# Designing a minibinder against a universal stress protein

The target was a universal stress protein from Halobacteriales.

Target sequence: MRQTSDVDIVVATDGSEAASRGVDHALAIAETWDATVHALTVVPVPDDHATALPSAGREQADRRGQTLVLSVAARALDRDLCAETAVRYGRPHRVIASYADEVGANLIVLGGRENADYQGSMASRVAMATDRNVAPM

Starting binder sequence: NLLRGVKDPEKFKGYLTDIYVEEVRDLRADPNAPPEDEEAFLELMRRLFVRNFGEEVFEEVERLAQ

Co-folded model of the target and the binder:
């Protein structure tokens, strides 16, 4: 149990350039707050069917996901911050919202406007799925 | 409240203000930015500021961005 900080920040990364900027911002905010950084990556699968992946595909996705989130955690640790990592499976906006509830996140940080697909951004979709604070950075 | 128990909320407010001003300027200068992207960013940032600092703070931040 972390007694000096009860602040938790979730930062979701898919390895993209937009996600990288979100990670930079999340780490800067976490330093200010002495927050625990929860680095999350979501392997996109339809309707949360993680068990539908073949074994080899799941192992590859796990390794890639771990590389992404461990890189963020290492940067947090270099700043003397507590860090947690997670690789999850499902629809990204739903998984991000659910994970933020799981860890009690004060703030969810996502990449800015460049994460938008045709009709919106990932940050907007996450914000519609949770009451927690979402920062499109 | 996101800021309950956090260290130095005025520094965080300043940090968010700098991000907001910078991104609004970049969005307004980018002729290729879809309007829905600008609207989405502004609404999410407004929600973040208002929820944690109040509407008066956001109004001031918006003025600085102009």
């Amino acid at each position: 149990m972390r007694q000096t900080s009860d602040v938790d920040i979730v930062v979701a990364t898919d390895g993209s350039e937009a996600a990288s900027r979100g990670v930079d911002h999340a780490l800067a905010i976490a330093e200010t707050w002495d927050a625990t950084v929860h680095a999350l990556t979501v392997v996109p699968v339809p309707d949360d069917h993680a068990t539908a992946l073949p074994s080899a595909g799941r192992e590859q996705a796990d390794r890639r996901g771990q590389t992404l989130v461990l890189s963020v955690a290492a940067r947090a640790l270099d700043r003397d911050l507590c860090a947690e990592t997670a690789v999850r499976y499902g629809r990204p906006h739903r998984v991000i919202a659910s994970y933020a509830d799981e860890v009690g996140a004060n703030l969810i940080v996502l990449g800015g406007r460049e994460n938008a697909d045709y009709q919106g951004s990932m940050a907007s979709r996450v914000a519609m799925a949770t009451d927690r604070n979402v920062a499109p950075m | 409240n996101l800021l309950r128990g956090v260290k130095d909320p005025e520094k965080f407010k300043g940090y968010l203000t700098d991000i907001y001003v910078e991104e609004v300027r970049d969005l307004r200068a980018d002729p290729n930015a879809p309007p829905e992207d600008e609207e989405a960013f502004l609404e999410l940032m407004r929600r973040l500021f208002v929820r944690n600092f109040g509407e008066e703070v956001f109004e001031e931040v918006e003025r600085l961005a102009q």

All structures and binding outcomes here were computed, not measured.

## Trial 1

Binder Leu2 was changed to Val and Val6 to Ile. In the N-terminal loop, Leu2 had touched target Asn133, and Val6 target Val7 and Trp33. The predicted effect on binding, judged against the starting design, was a large reduction. No reliable complex emerged, suggesting that the loop was sensitive even to conservative changes in shape.

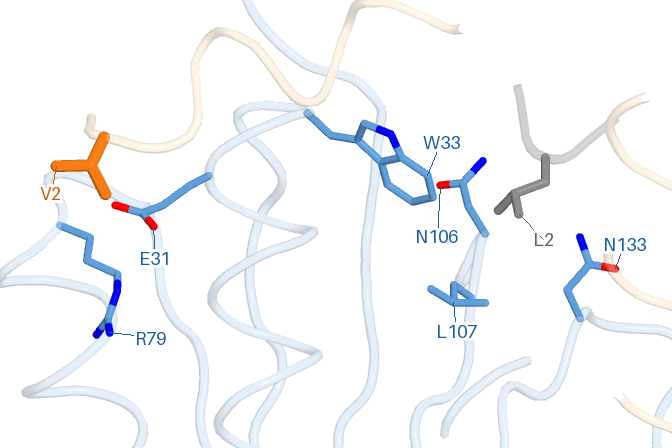
Binder Leu2 to Val, overlaid on the earlier pose near target Trp33 and Asn133, with the old side chain gray, the new orange and target residues blue. Throughout, dashed lines are the polar contacts of just the one model drawn; some don't hold up in repeat predictions, and the text doesn't count them.

## Trial 2

In binder helix 2, Ala40 was changed to Asp and Phe41 to Tyr. Ala40 had grazed target Ser124, and Phe41 had rested on target Pro136. With these changes, recognition was predicted to improve, and both were kept. Tyr41 held the proline contact, Asp40 brushed target Ser121 and Ser124, and binder Leu44 gained target Ser124. A carboxylate may have suited this serine-lined edge, though neither change was tested alone.

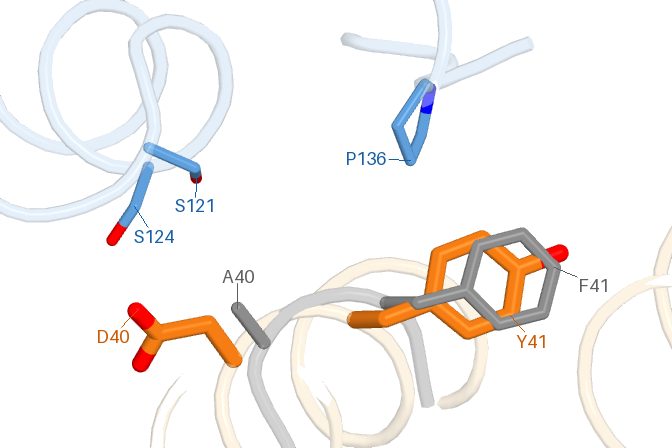
Binder Ala40 to Asp and Phe41 to Tyr, with target Ser121, Ser124 and Pro136.

## Trial 3

Binder Tyr15 was changed to Leu and Leu44 to Arg. Tyr15, in helix 1, had hydrogen-bonded to target His25 and touched Ala28 and Ile29; Leu44 had covered target Ala123, Ser124 and Pro136. The pair seemed to leave predicted affinity far lower, with no dependable pose. Burying a long, charged arginine in a largely nonpolar patch was a plausible cause.

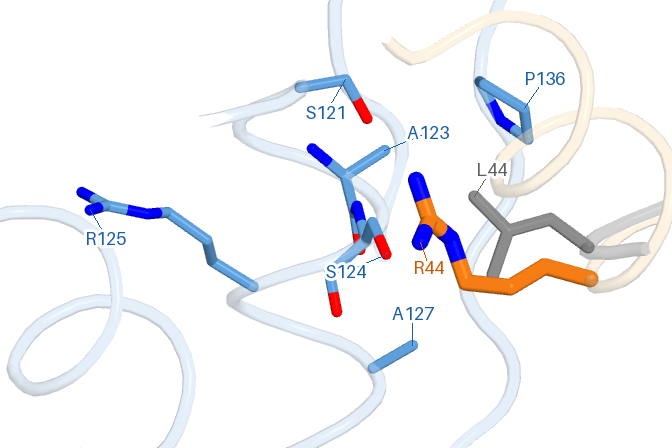
Binder Leu44 to Arg, overlaid on the earlier pose near target Ala123, Ser124 and Pro136.

## Trial 4

In the binder loop, Leu3 was changed to Ser and Asp8 to Pro. Leu3 had lain against target Trp33, while Asp8 had skimmed target Thr32. As a result, much predicted affinity was lost. The binder could not be placed reliably. Serine may have uncovered the tryptophan, or proline may have restricted the backbone.

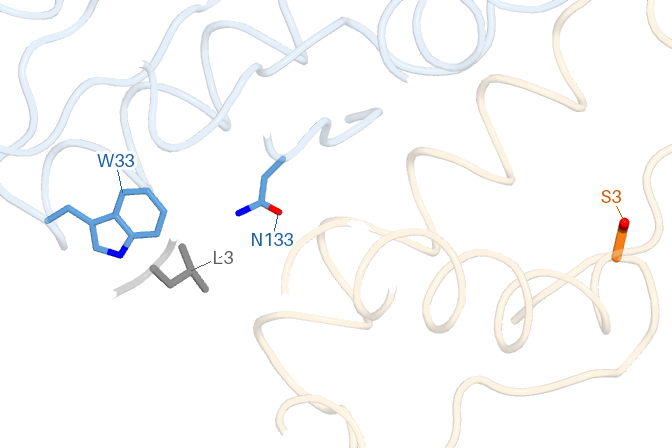
Binder Leu3 to Ser, overlaid on the earlier pose near target Trp33 and Asn133.

## Trial 5

Binder Leu2 was changed to Tyr, Phe12 to Lys and Asp37 to Gln. Leu2 had contacted target Asn106, Arg132 and Asn133; Phe12, in helix 1, target Ile29, Trp33 and Leu107; and Asp37, faintly, target Glu114. Per the model, these changes greatly impaired recognition. The pose was uncertain, perhaps because lysine put a charge where an aromatic ring had filled a hydrophobic patch.

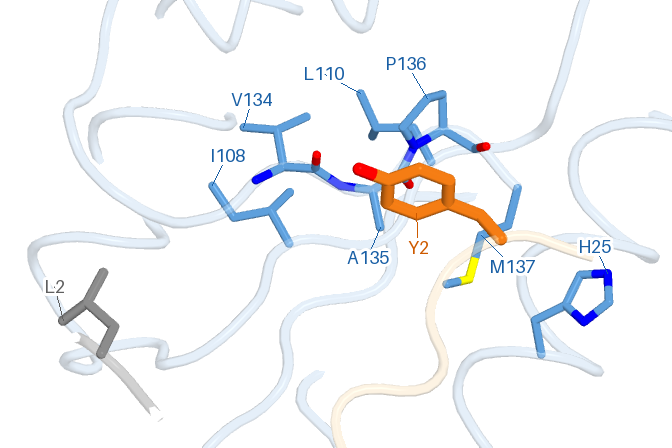
Binder Leu2 to Tyr, overlaid on the earlier pose, with target His25, Val134 and Pro136.

## Trial 6

In binder helix 2, Leu42 was changed to Val and Leu48 to Phe. Leu42 had lacked a lasting target contact, whereas Leu48 had met target Asn133 and Ala135. The computed consequence was much worse binding. No clear pose emerged. The ring may have crowded the target strand, or valine, a poorer helix former, may have unsettled the binder.

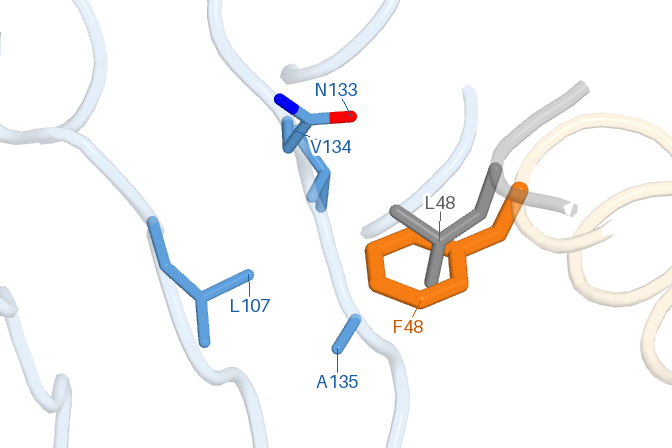
Binder Leu48 to Phe, with target Leu107, Asn133 and Ala135.

## Trial 7

Binder Val6 was changed to Ser and Leu44 to Val. Val6 had touched target Val7 and Trp33, and Leu44 target Ala123, Ser124 and Pro136. The predicted effect, against the best design so far, was reduced binding. Ser6 hydrogen-bonded to target Trp33 but lost Val7, and Val44 exchanged target Ser124 for Val134. Binder Leu2 lost its backbone hydrogen bond to target Asn106, suggesting that the loop had slipped.

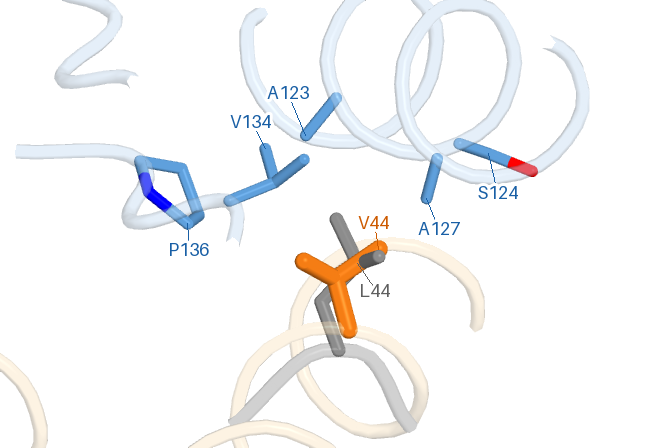
Binder Leu44 to Val, with target Ala123, Val134 and Pro136.

## Trial 8

Binder Leu16 was changed to Met, again alongside Leu44 to Val. Leu16, in helix 1, had only just reached target Met137; Leu44 had covered target Ala123, Ser124 and Pro136. With this pair, recognition was expected to improve, and both changes were carried forward.

Met16 lay against target Ala135 and Met137, and Val44 again reached target Val134. Binder Arg47 gained a hydrogen bond to the backbone of target Arg132, although binder Tyr15 lost its bond to target His25, and binder Asp30 its salt bridge to target Arg113. A closer fit along the strand probably outweighed those losses. Because both trials shared Val44, trial 7 may have suffered from Ser6.

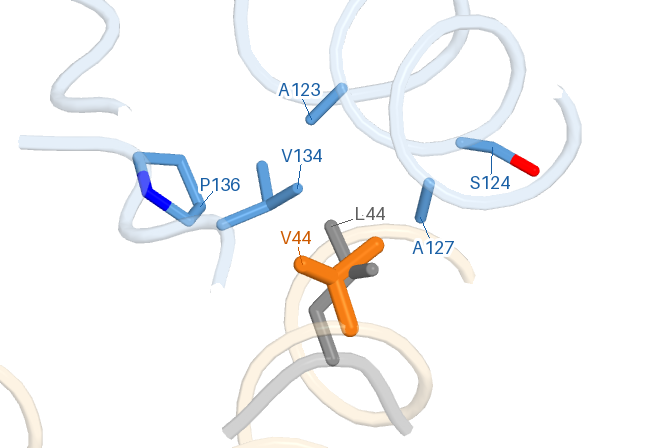
Binder Leu44 to Val, with target Ala123, Ala127, Val134 and Pro136.

## Trial 9

Binder Lys11 was changed to Ile and Asp40 to Ser. Lys11, in helix 1, had touched target Thr32, and Asp40 target Gly120. Modelled affinity appeared far lower, and no trustworthy pose remained. Both sites may have preferred charged side chains, but the contacts did not establish a cause.

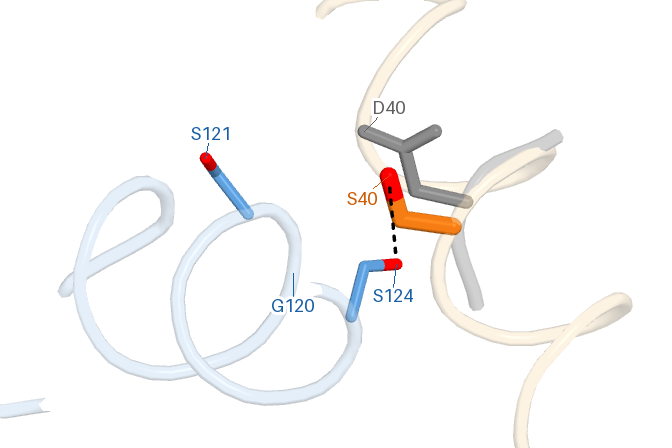
Binder Asp40 to Ser, with target Gly120, Ser121 and Ser124.

## Trial 10

Binder Leu3 was changed to Met, Lys7 to Arg and Tyr41 to Thr. Target Trp33 had been held by Leu3 and a hydrogen bond from the Lys7 backbone, while Tyr41 had covered target Pro136. As a result, predicted affinity fell steeply. Placement was unreliable, possibly because threonine could not replace a ring against the proline.

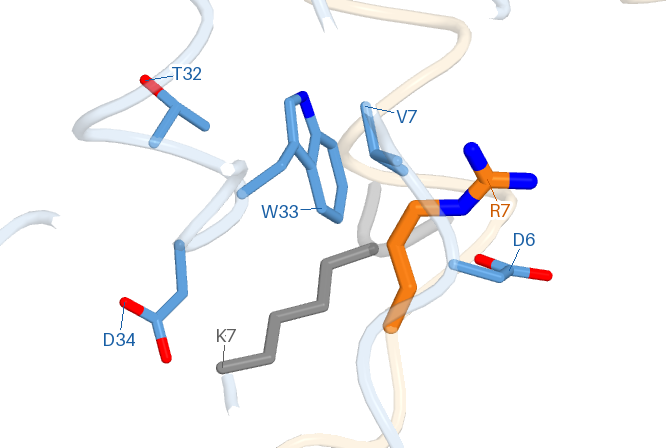
Binder Lys7 to Arg, with target Thr32, Trp33 and Asp34.

## Trial 11

Binder Phe12 was changed to Leu and Tyr41 to Ile. Phe12 had nestled among target Ile29, Trp33 and Leu107, and Tyr41 against target Pro136. Per the model, recognition was severely impaired, with no convincing complex. Both replacements were hydrophobic, so aromatic size or shape probably mattered at one site or both.

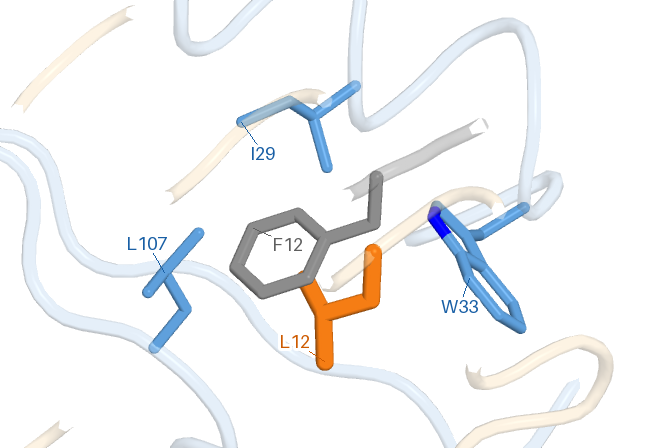
Binder Phe12 to Leu, with target Ile29, Trp33 and Leu107.

## Trial 12

In binder helix 1, Tyr15 was changed to Met, Asp26 to Arg and Leu27 to Met. Tyr15 had touched target Ala28 and Ile29, Leu27 had grazed target Arg113, and Asp26 had made no consistent contact. The computed consequence was better binding, and all three were kept. Met15 retained both contacts, while Arg26 and Met27 made no lasting ones. Methionine may have sufficed once tyrosine's hydrogen bond was gone, but the contacts did not explain the gain.

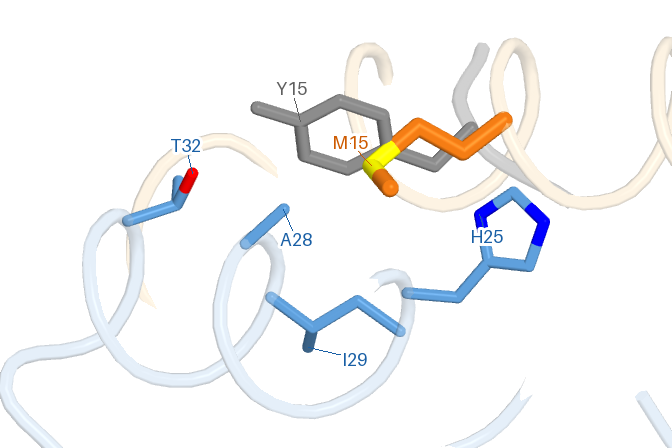
Binder Tyr15 to Met, with target His25, Ala28 and Ile29.

## Trial 13

Binder Asp8 was changed to Asn and Leu48 to Phe. Asp8 had brushed target Thr32, and Leu48 had sat against target Ala135. The predicted effect on binding was a reduction. Asn8 settled against target Thr32, and Phe48 met target Leu107 and Asn133 instead of Ala135. Binder Met16 lost target Ala135, and binder Arg47 lost target Ala127 and Arg132, suggesting that the larger ring displaced its neighbours.

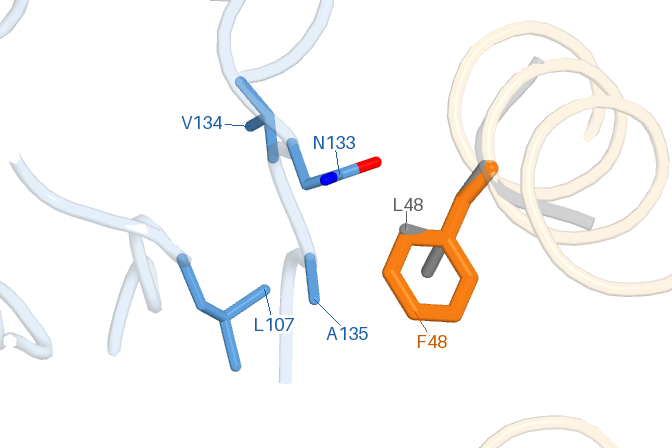
Binder Leu48 to Phe, with target Leu107, Asn133 and Ala135.

## Trial 14

Binder Val6 was changed to Ala and Glu60 to Arg. Val6 had bridged target Val7 and Trp33; Glu60, in helix 3, had lacked a regular target partner. With these changes, recognition was predicted to deteriorate. Ala6 kept only target Trp33, binder Leu3 lost that residue, and binder Leu2 again lost target Asn106. The resemblance to trial 7 suggested that valine's bulk positioned the loop.

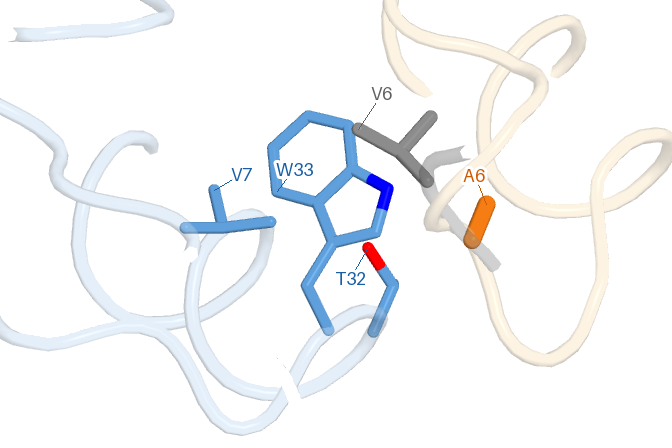
Binder Val6 to Ala, with target Val7, Thr32 and Trp33.

## Trial 15

Binder Asn1 was changed to Ser and Phe58, in helix 3, to Trp. Neither had consistently touched the target. The pair seemed to leave predicted affinity far lower, with the pose unresolved. Contacts offered no explanation, though tryptophan might have strained the binder's fold.

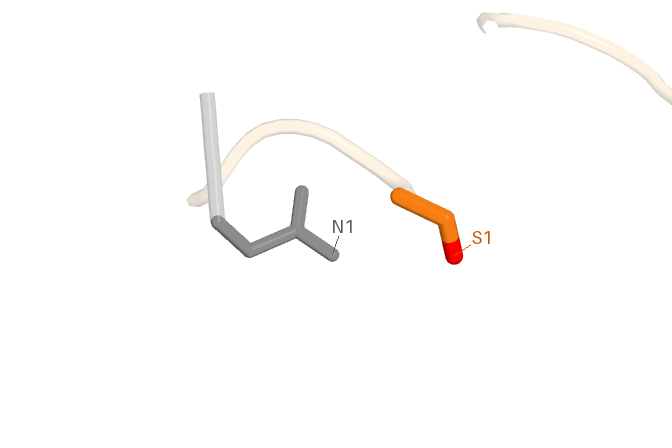
Binder Asn1 to Ser, overlaid on the earlier pose, with no target residue close enough to draw.

## Trial 16

Binder Asp8 was changed to Ala, Leu48 to Ile and Arg51 to His. Asp8 had skimmed target Thr32, Leu48 had touched target Ala135, and Arg51 had hydrogen-bonded to the backbone of target Asp131. As a result, much predicted affinity was lost, and no secure pose was found. Histidine may have been too short for that bond, or isoleucine's branching may have fitted poorly.

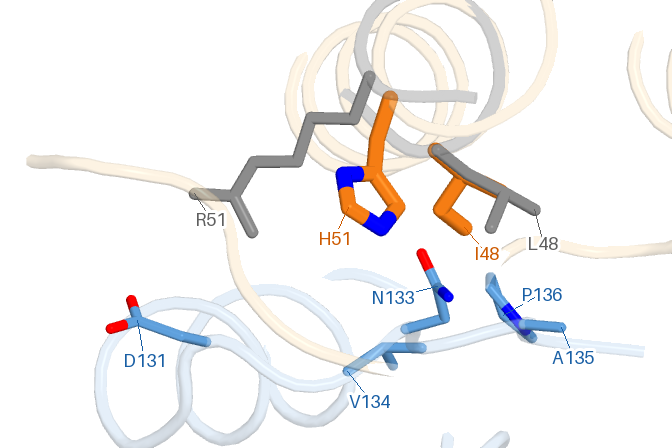
Binder Leu48 to Ile and Arg51 to His, overlaid on the earlier pose near target Asp131, Asn133 and Ala135.

## What the predictions favored

The best design came from trial 12 and also carried the changes from trials 2 and 8. It was predicted to bind far better than the start, with a confidently modelled interface.

Final binder sequence: NLLRGVKDPEKFKGMMTDIYVEEVRRMRADPNAPPEDEEDYLEVMRRLFVRNFGEEVFEEVERLAQ

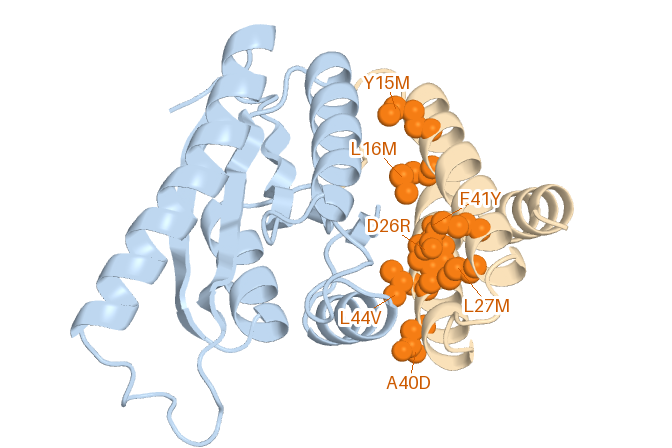
The final complex, with the target pale blue, the binder pale orange and side chains differing from the start as orange spheres.

Around target Ile29 and Trp33, the predictions favored hydrophobic cover: binder Leu3 and Val6 in the loop, aromatic Phe12 and flexible Met15. Along target Val134 through Met137, they favored binder Met16, Ile19 and Met45, a ring at position 41, and aliphatic Val44 and Leu48. Polar groups completed the interface, with binder Asp40 beside target Ser121 and Ser124, and the long binder Arg47 and Arg51 hydrogen-bonding to the target backbone around Asp131.

The predictions disfavored designs that shrank binder Val6, put charge at positions 12 or 44, removed the rings at 12 or 41, or placed phenylalanine at 48. Every trial combined changes, so these preferences for individual positions remained inferences.